# A nanobody against a halobacterial output domain

A helical glutamate was the most distinctive residue of the binding site, its carboxylate surrounded by polar side chains from the starting nanobody's CDR2. The target was a halobacterial output domain-containing protein from Natrinema, possibly just one domain of it.

Target sequence: MTDFQNHDVDGADGGTPFVTERKSSETTVQAILRGITTVTGVDETELDPLYDAVAVEALTALVEHGDRPIRVTFGYEGHTVVVDGDGSIRIVDDPPRNPPAGSD

Starting nanobody: EVQLVESGGGVVQPGGSLRLSCVASRILVRSESMAWYRQTPGNQRDWLATISRNDNINYADSVKGRFTVSRDNAKNTVYLQMNSLRPEDTALYYCRDQRKGYWGQGTLVTVSS

This is the structural model for those sequences.
């Protein structure tokens, strides 16, 4: 069935995330910004500063330590960003705000 | 409440053109980065084009040269002009406010001979 708003397309309820991994040539911050620019088409220079969304030094220290499975989740640029200690980054669109009316 | 309403979808033959509109209420398109996405059944929404609040414009490679995004601030509307349409452009098309995450309900474009 293709009544998409509810379902979306199936849905804006979390859909399939965009997944990438931090490259060895990148910092964690660079990888997050690359992911966001890829899914939004907004130039990096026009994004809100990442440090307004998350304590960047703490994030970096936690996920780059490597001793334990760590997952940090935060909101940024209308998306939920999930960063794992293994270098994986997932970017999930936030659920729609005020979708066409409780169409869901 | 904020609403984005897409229109202009329809059935068109390969090689044809359509212009989609996204009319916004309770936000100002001139103050936002606005984008177009599309989705086929069973797939995630794919980003197509963005016009930023600073008038920077970016396109996905798959549509560059065929699609043009623009906006009319007086009408609070964002447009997607689609030329040289192909069967693989068949999808639901959505506009989105990139910072706030608001979506429209979508407008269906079908390209078939």

All structures and binding effects described here were computed, and however believable, none was measured. In each round, a script made replacements in the best design so far, called the parent sequence. Because they came in groups, individual effects could only be inferred. Numbering runs sequentially along each chain, without an antibody scheme, and residues are the nanobody's unless marked as the target's.

## CDR2 and the neighbouring loops

The first round combined Thr50Phe, Asn54Leu and Arg99Tyr. Thr50 had hydrogen-bonded to the backbone of target Thr40 and Asn54 to target Glu46, while Arg99 formed a salt bridge with target Asp48. Predicted affinity fell sharply. No reliable complex emerged, perhaps because three polar links were disturbed at once.

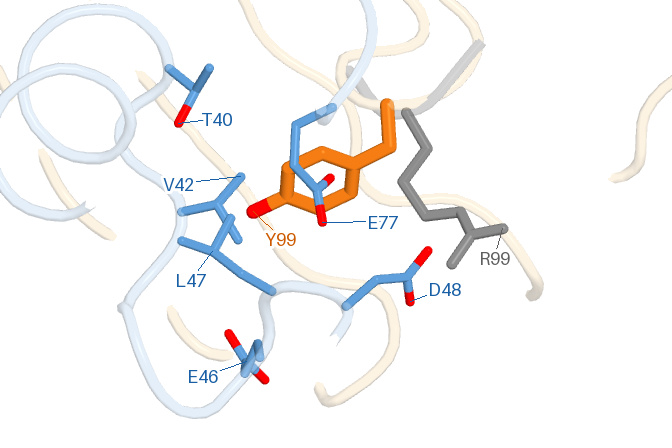
Arg99Tyr overlaid on the parent pose near target Glu46, Asp48 and Glu77, with the old side chain gray, the new one orange and target residues blue. These views use one predicted model apiece and draw its polar contacts as dashes; some don't hold up in repeat predictions, and the text doesn't count them.

Thr50Gln came next, with Arg53Ser and Lys100Arg. Thr50 lay against target Gly41, whereas Arg53 and Lys100 only grazed target Glu46 and Arg97, respectively. The variant was far inferior by the score and could not be placed with confidence. Glutamine may have been too long to reproduce threonine's close backbone bond.

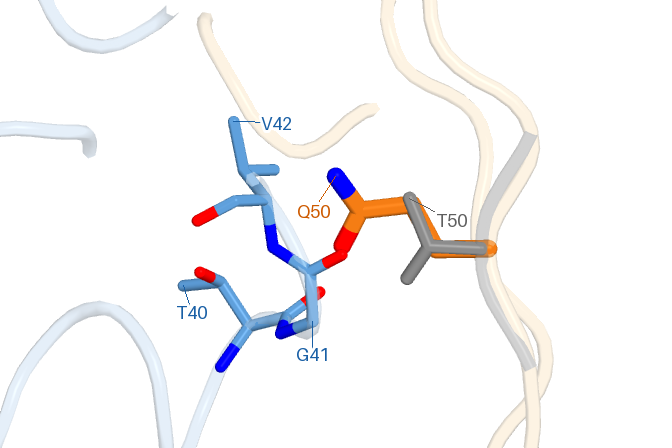
Thr50Gln overlaid on the parent pose beside target Thr40, Gly41 and Val42.

Ser33Met, Asn54Ile and Tyr102Lys altered a faint contact with target Val42, the bond to target Glu46 and packing against target Arg97. Predicted binding was greatly reduced, and the pose was uncertain. Isoleucine cannot donate a side-chain hydrogen bond, and lysine may have been repelled by the arginine.

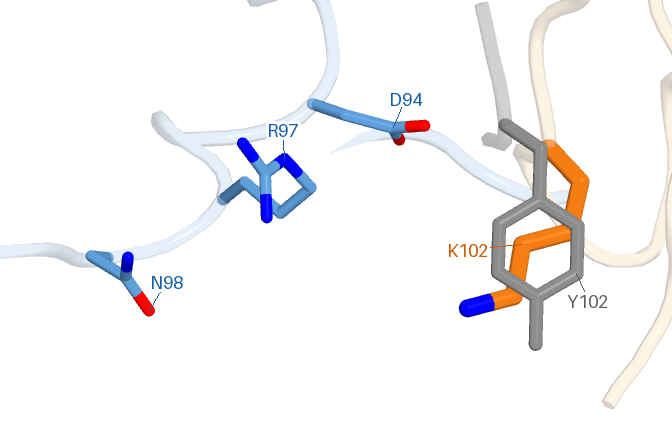
Tyr102Lys with target Asp94, Arg97 and Asn98.

Round four revisited the first two of those positions with Ser33Tyr and Asn54Glu, adding Asn58His. Asn58 had bonded to target Asp43 and the backbone of target Gly41. A steep fall in predicted affinity followed. Although no dependable pose was found, an acid facing target Glu46 was a likely liability.

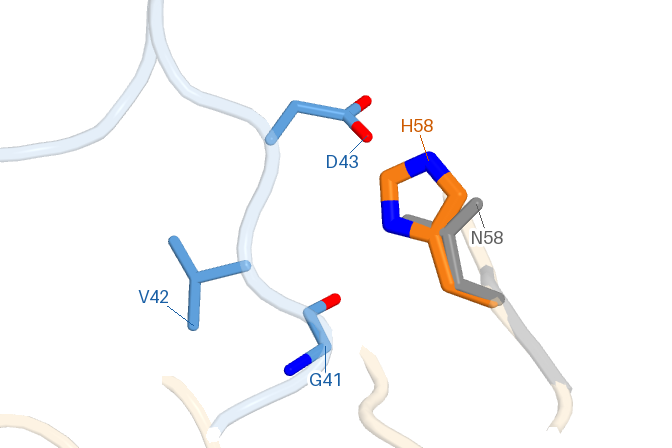
Asn58His overlaid on the parent pose near target Gly41, Val42 and Asp43.

Leu28Ile and Ser31Ile changed CDR1 residues without steady target contacts, while Arg53Lys changed one at the fringe of target Glu46. Predicted binding was reduced. Lys53 formed a salt bridge with that glutamate and neither isoleucine engaged, but the nanobody shifted. Framework residues Tyr37 and Trp47 lost their bonds to the backbone of target Val39 and Thr40, which may have outweighed the new contacts.

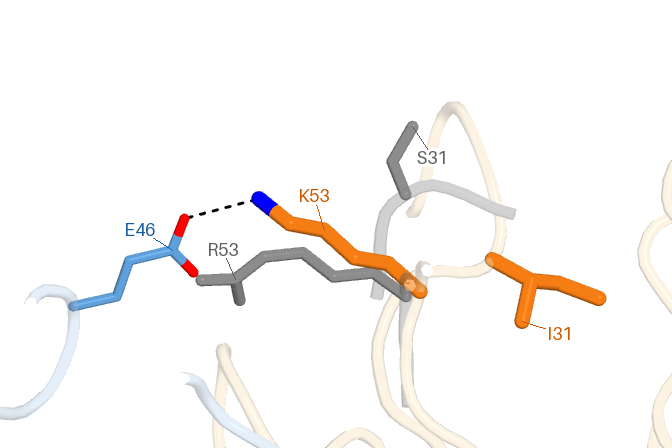
Arg53Lys and Ser31Ile with target Glu46, the old binder overlaid on the new pose.

Arg53Lys returned with Ser33Pro, near target Val42, and Asn56Lys, which replaced another hydrogen-bond partner of target Glu46. This design was inferior by the score and lacked a trustworthy pose. Opposite charge alone apparently did not suffice near the glutamate, though proline might also have strained CDR1.

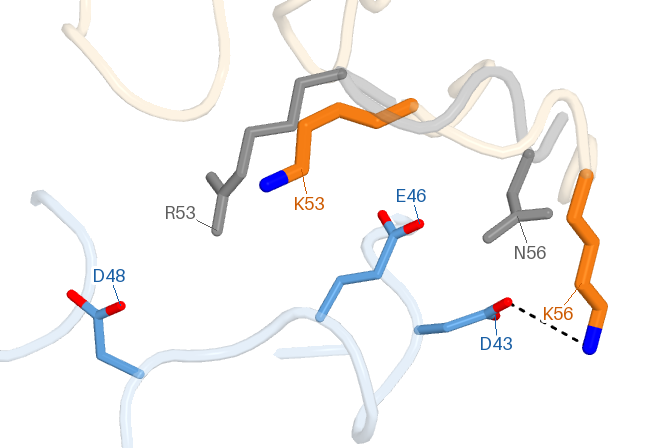
Asn56Lys and Arg53Lys with target Asp43, Glu46 and Asp48.

Ser52, also bonded to target Glu46, was changed in a round comprising Ser52Arg, Lys100Tyr and Tyr102Phe. The latter two positions bordered target Arg97. Predicted affinity dropped heavily, leaving the binding mode unresolved. Arginine may have been too large for the space serine occupied.

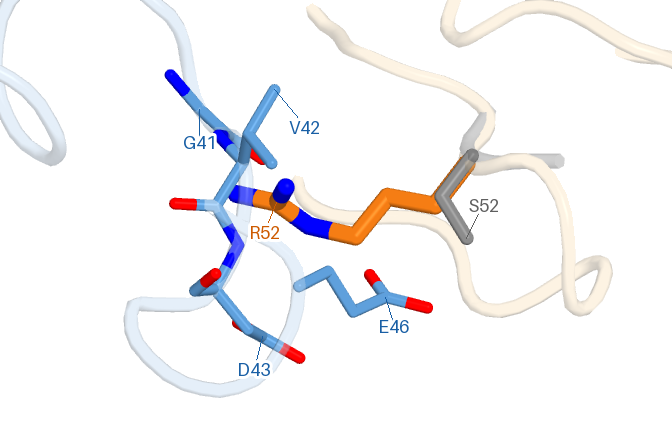
Ser52Arg overlaid on the parent pose near target Gly41, Val42, Asp43 and Glu46.

## CDR3 and the flanking contacts

Asn58Tyr, Arg96Gly and Tyr102Val involved, in turn, the bonds to target Gly41 and Asp43, a bond to the backbone of target Gly78, and packing against target Arg97. The score placed this variant far below the parent sequence. It had no convincing pose, plausibly because contacts on both sides of the interface were disrupted.

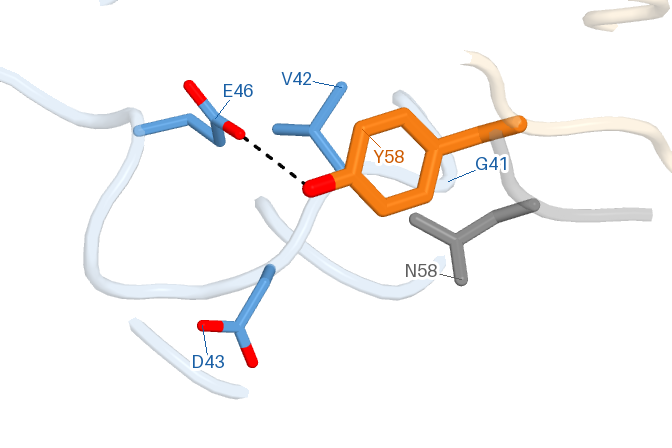
Asn58Tyr with target Gly41, Val42, Asp43 and Glu46.

Ser31Arg, Ser33Pro and Ile57Thr replaced residues whose only contact was the slight one between Ser33 and target Val42. Predicted binding was severely reduced, and no orientation could be trusted. The contacts did not explain this, though proline might have distorted the loop.

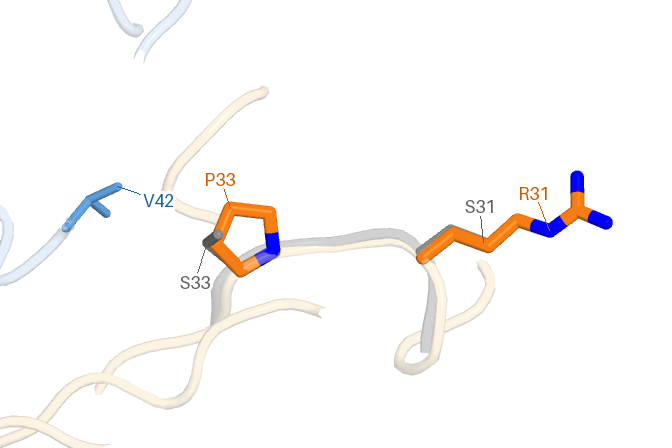
Ser33Pro and Ser31Arg overlaid on the parent pose with target Val42.

In round ten, Arg53Ala and Asn56His changed residues touching target Glu46, and Arg99Tyr again replaced the partner of target Asp48. Predicted affinity fell a long way. With the complex poorly defined, disruption of the Asn56 hydrogen bond was only one possible cause.

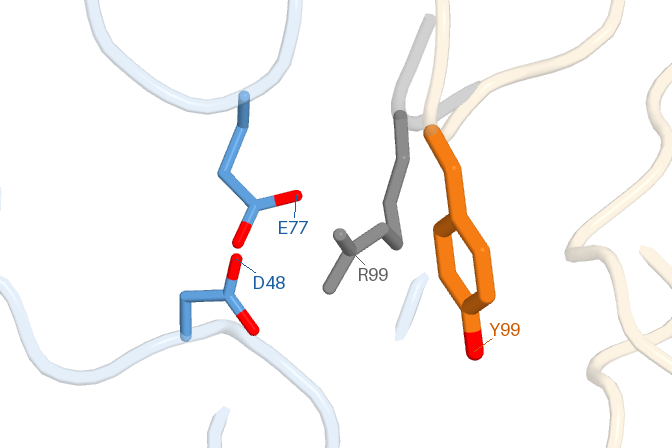
Arg99Tyr overlaid on the parent pose near target Asp48 and Glu77.

Arg53Ile and Arg99His were then joined by Gln98Asp. Besides the arginines' contacts with target Glu46 and Asp48, this affected Gln98, which lay against target Thr40 and Val42 and bonded to the Thr40 backbone. The result was much inferior by the score, with no credible placement. Removing two positive charges and adding a negative one probably suited this acidic surface poorly.

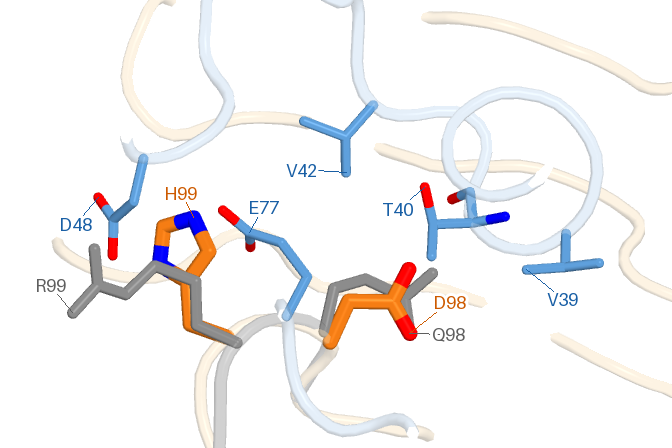
Gln98Asp and Arg99His overlaid on the parent pose near target Thr40, Val42, Asp48 and Glu77.

Thr50Ser, Arg96Trp and Tyr102Ile altered the residues meeting target Thr40, Gly78 and Arg97, respectively. Again predicted binding was greatly reduced and the pose indeterminate. Serine retained a hydroxyl, so the cause may have been its missing methyl group, tryptophan's bulk or the lost ring at 102.

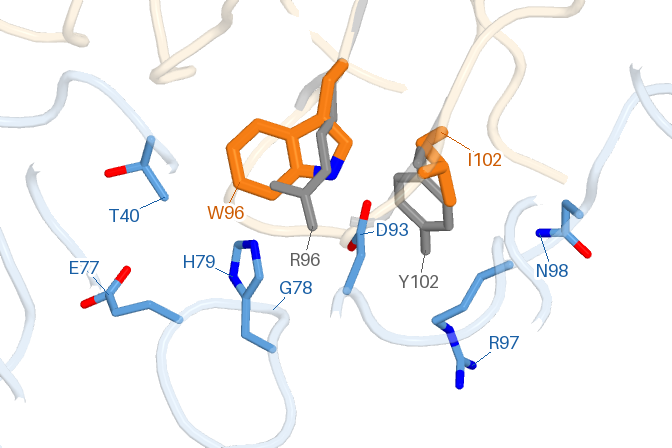
Arg96Trp and Tyr102Ile near target Gly78, His79, Asp93 and Arg97.

## The surface around target Thr40 and Val42

Ser33Asn and Gln98Val changed two neighbours of target Val42, the glutamine also being bonded to target Thr40, while Lys100Thr shortened a side chain that brushed target Arg97. Predicted affinity rose, and this variant became the parent sequence.

Asn33 rested against target Val42 and bonded to the backbone of target Glu46. Val98 kept the packing with target Thr40 and Val42 without the hydrogen bond, and Thr100 skimmed target Gly78. Arg96 gained a bond to target His79, while Trp47 lost its packing with target Val39. Asparagine's extra reach and valine's compact nonpolar surface may both have helped.

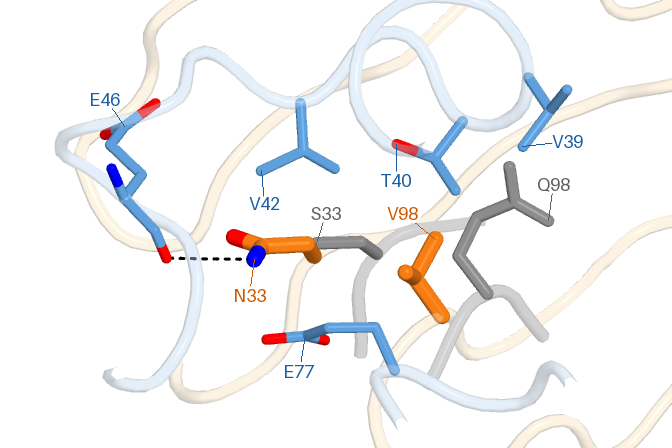
Gln98Val and Ser33Asn with target Thr40, Val42 and Glu46.

On this background, Thr50Tyr replaced the partner of target Thr40 and Gly41. Arg53Tyr and Asn56Ser replaced residues bonded to target Glu46, the arginine now to its backbone. Predicted binding was drastically reduced. No firm pose remained, and a ring at 50 may have been too bulky so near the target's main chain.

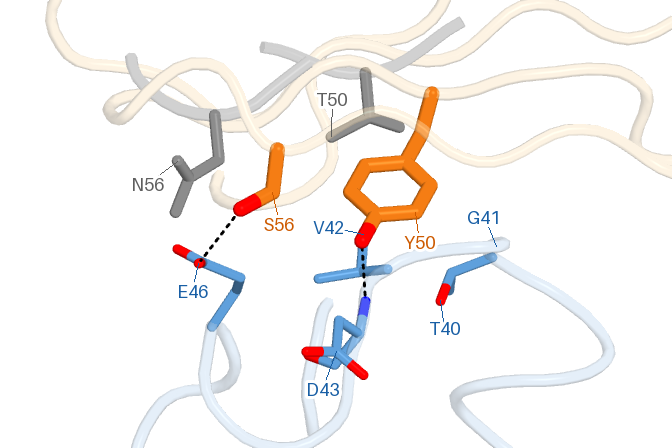
Thr50Tyr and Asn56Ser near target Thr40, Gly41, Asp43 and Glu46.

## The target's C-terminal strand and loop

Round fifteen introduced Arg96Lys, Arg99Gly and Tyr102Phe. Arg96 had bonded to target Gly78 and His79, Arg99 by now only grazed target Asp48, Glu77 and Gly78, and Tyr102 lay against target Asn98. The variant was superior by the score and was carried forward as the parent sequence.

In a shifted pose, Lys96 formed a salt bridge with target Asp93, to which Trp103 also bonded. The backbones of Gly99 and Thr100 bonded to target Arg97, Phe102 spanned target Pro96, Arg97 and Asn98, and Val2 reached target Pro99. Trp47 and Arg53 lost their hydrogen bonds, and Val98 left target Val42. Glycine's flexibility may have let CDR3 settle along the loop. Tyr102Phe had also appeared in round seven, so it guaranteed nothing by itself.

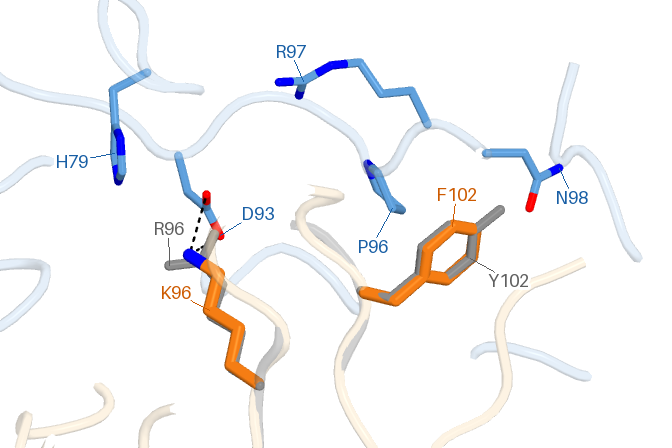
Tyr102Phe and Arg96Lys with target Asp93, Pro96, Arg97 and Asn98, the old binder overlaid on the new pose.

Leu28Val and Gly101Arg changed residues lightly touching target Asp104 and Pro96, and Asn56Ser again altered a partner of target Glu46. Predicted affinity fell markedly. Val28 made no steady contact, Ser56 bonded to target Asp43 instead, and Arg101 paired with target Asp94 but approached the like charge of target Arg97. The pose moved, separating Ser52 from target Glu46 and Val2 from the loop, losses that probably exceeded the gains.

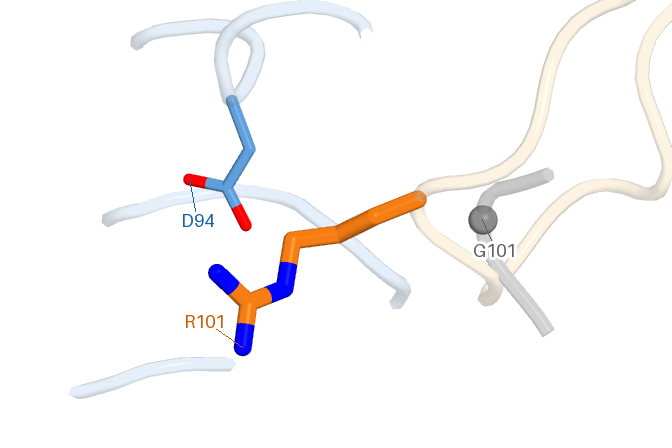
Gly101Arg with target Asp94, the old binder overlaid on the new pose.

Leu28Ile accompanied two reversions, Thr100Lys and Phe102Tyr. Leu28 had brushed target Asp104, Thr100 had shared a backbone bond with target Arg97, and Phe102 had covered target Pro96 to Asn98. Predicted binding was reduced. As the pose shifted, Ile28 stood clear, Lys100 lost the backbone bond, Tyr102 missed target Asn98 and Val2 disengaged. A looser hold on the loop was the likely cause.

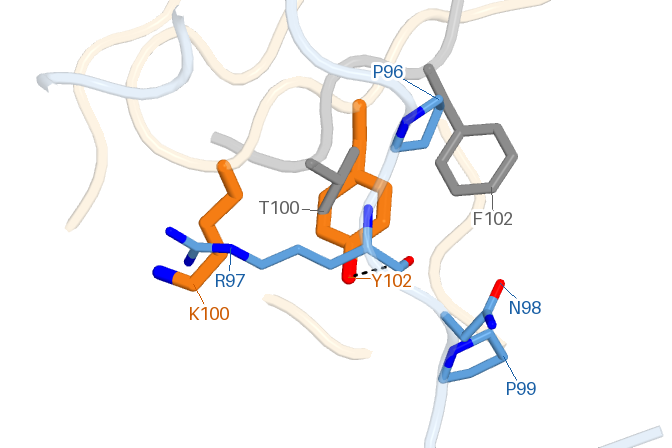
Phe102Tyr and Thr100Lys with target Pro96, Arg97, Asn98 and Pro99.

Leu28Val, Asn54Leu and Lys96Val altered the light contact with target Asp104, a bond to target Glu46 and the salt bridge to target Asp93. This design proved far inferior by the score. Leu54 merely leaned on the glutamate, and neither valine held the target. Arg45 took over target Asp93 in a displaced pose, but apparently could not offset the lost polar links, including the backbone bonds of Val2 and Thr100.

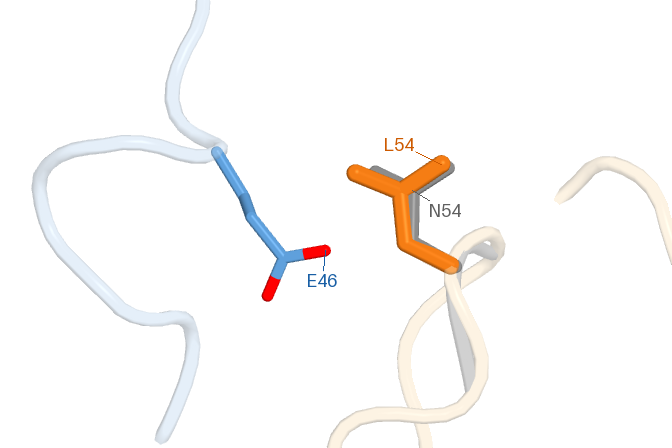
Asn54Leu with target Glu46, the old binder overlaid on the new pose.

Thr50Val and Ser52Val removed hydroxyls bonded to target Thr40 and Glu46, while Gly101Tyr added a ring beside target Pro96. The fall in predicted affinity was large. Both valines packed without hydrogen bonding. Tyr101 made broad contact with target Gly78, His79 and Asp94 to Pro96, yet the pose shifted, Asn58 released target Asp43 and Val2 left the loop. Extra packing seemingly could not replace well-placed polar bonds.

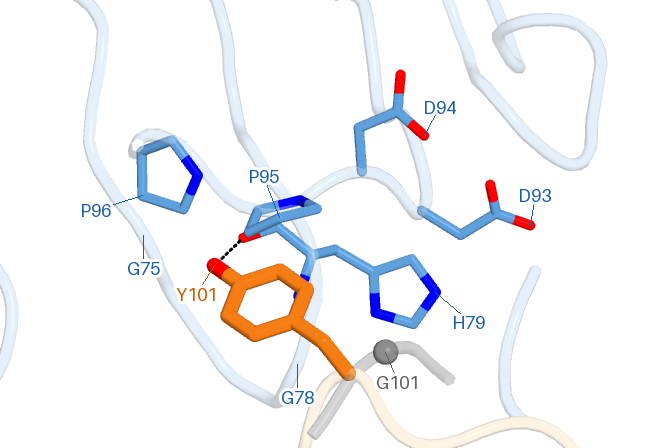
Gly101Tyr near target Gly78, His79, Asp94, Pro95 and Pro96.

## The interface as a whole

The best design came from round fifteen and carried Ser33Asn, Arg96Lys, Gln98Val, Arg99Gly, Lys100Thr and Tyr102Phe. It was far superior to the start by the score, with moderate confidence in its predicted interface.

Final nanobody: EVQLVESGGGVVQPGGSLRLSCVASRILVRSENMAWYRQTPGNQRDWLATISRNDNINYADSVKGRFTVSRDNAKNTVYLQMNSLRPEDTALYYCKDVGTGFWGQGTLVTVSS

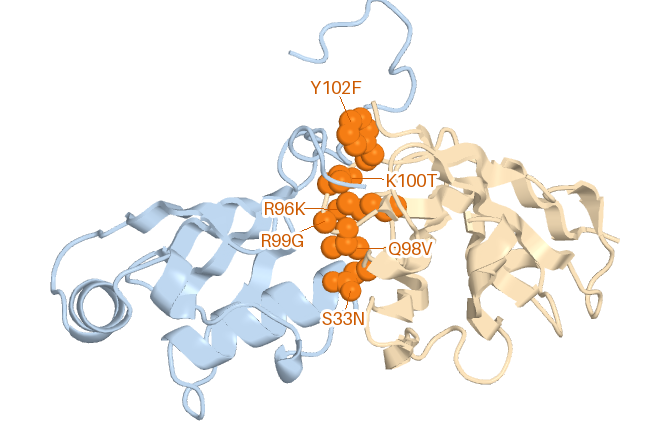
The final complex, with the target pale blue, the nanobody pale orange and side chains differing from the start as orange spheres.

The predictions favored small, neutral hydrogen-bond donors facing the target's acids: Ser52, Asn54 and Asn56 at target Glu46, and Asn58 at target Asp43. The backbone of target Val39 to Gly41 was held by Tyr37 and Thr50, with Trp47 packed alongside. Compact Asn33 and Val98 suited target Val42 and Thr40.

On the other flank, they favored a lysine at 96 for target Asp93, with Trp103 nearby. The target loop from Pro96 to Pro99 was best met by the backbones of Gly99 and Thr100, the nonpolar ring of Phe102, and Val2.

Since no replacement was tested alone, the cautions apply to combinations. The predictions argued against bulk or loss of the hydroxyl at 50, hydrophobic or charged substitutes for the donors around target Glu46, proline at 33, acid at 98 and large side chains at 101. A new salt bridge was no assurance of better predicted binding when it came at the cost of existing hydrogen bonds.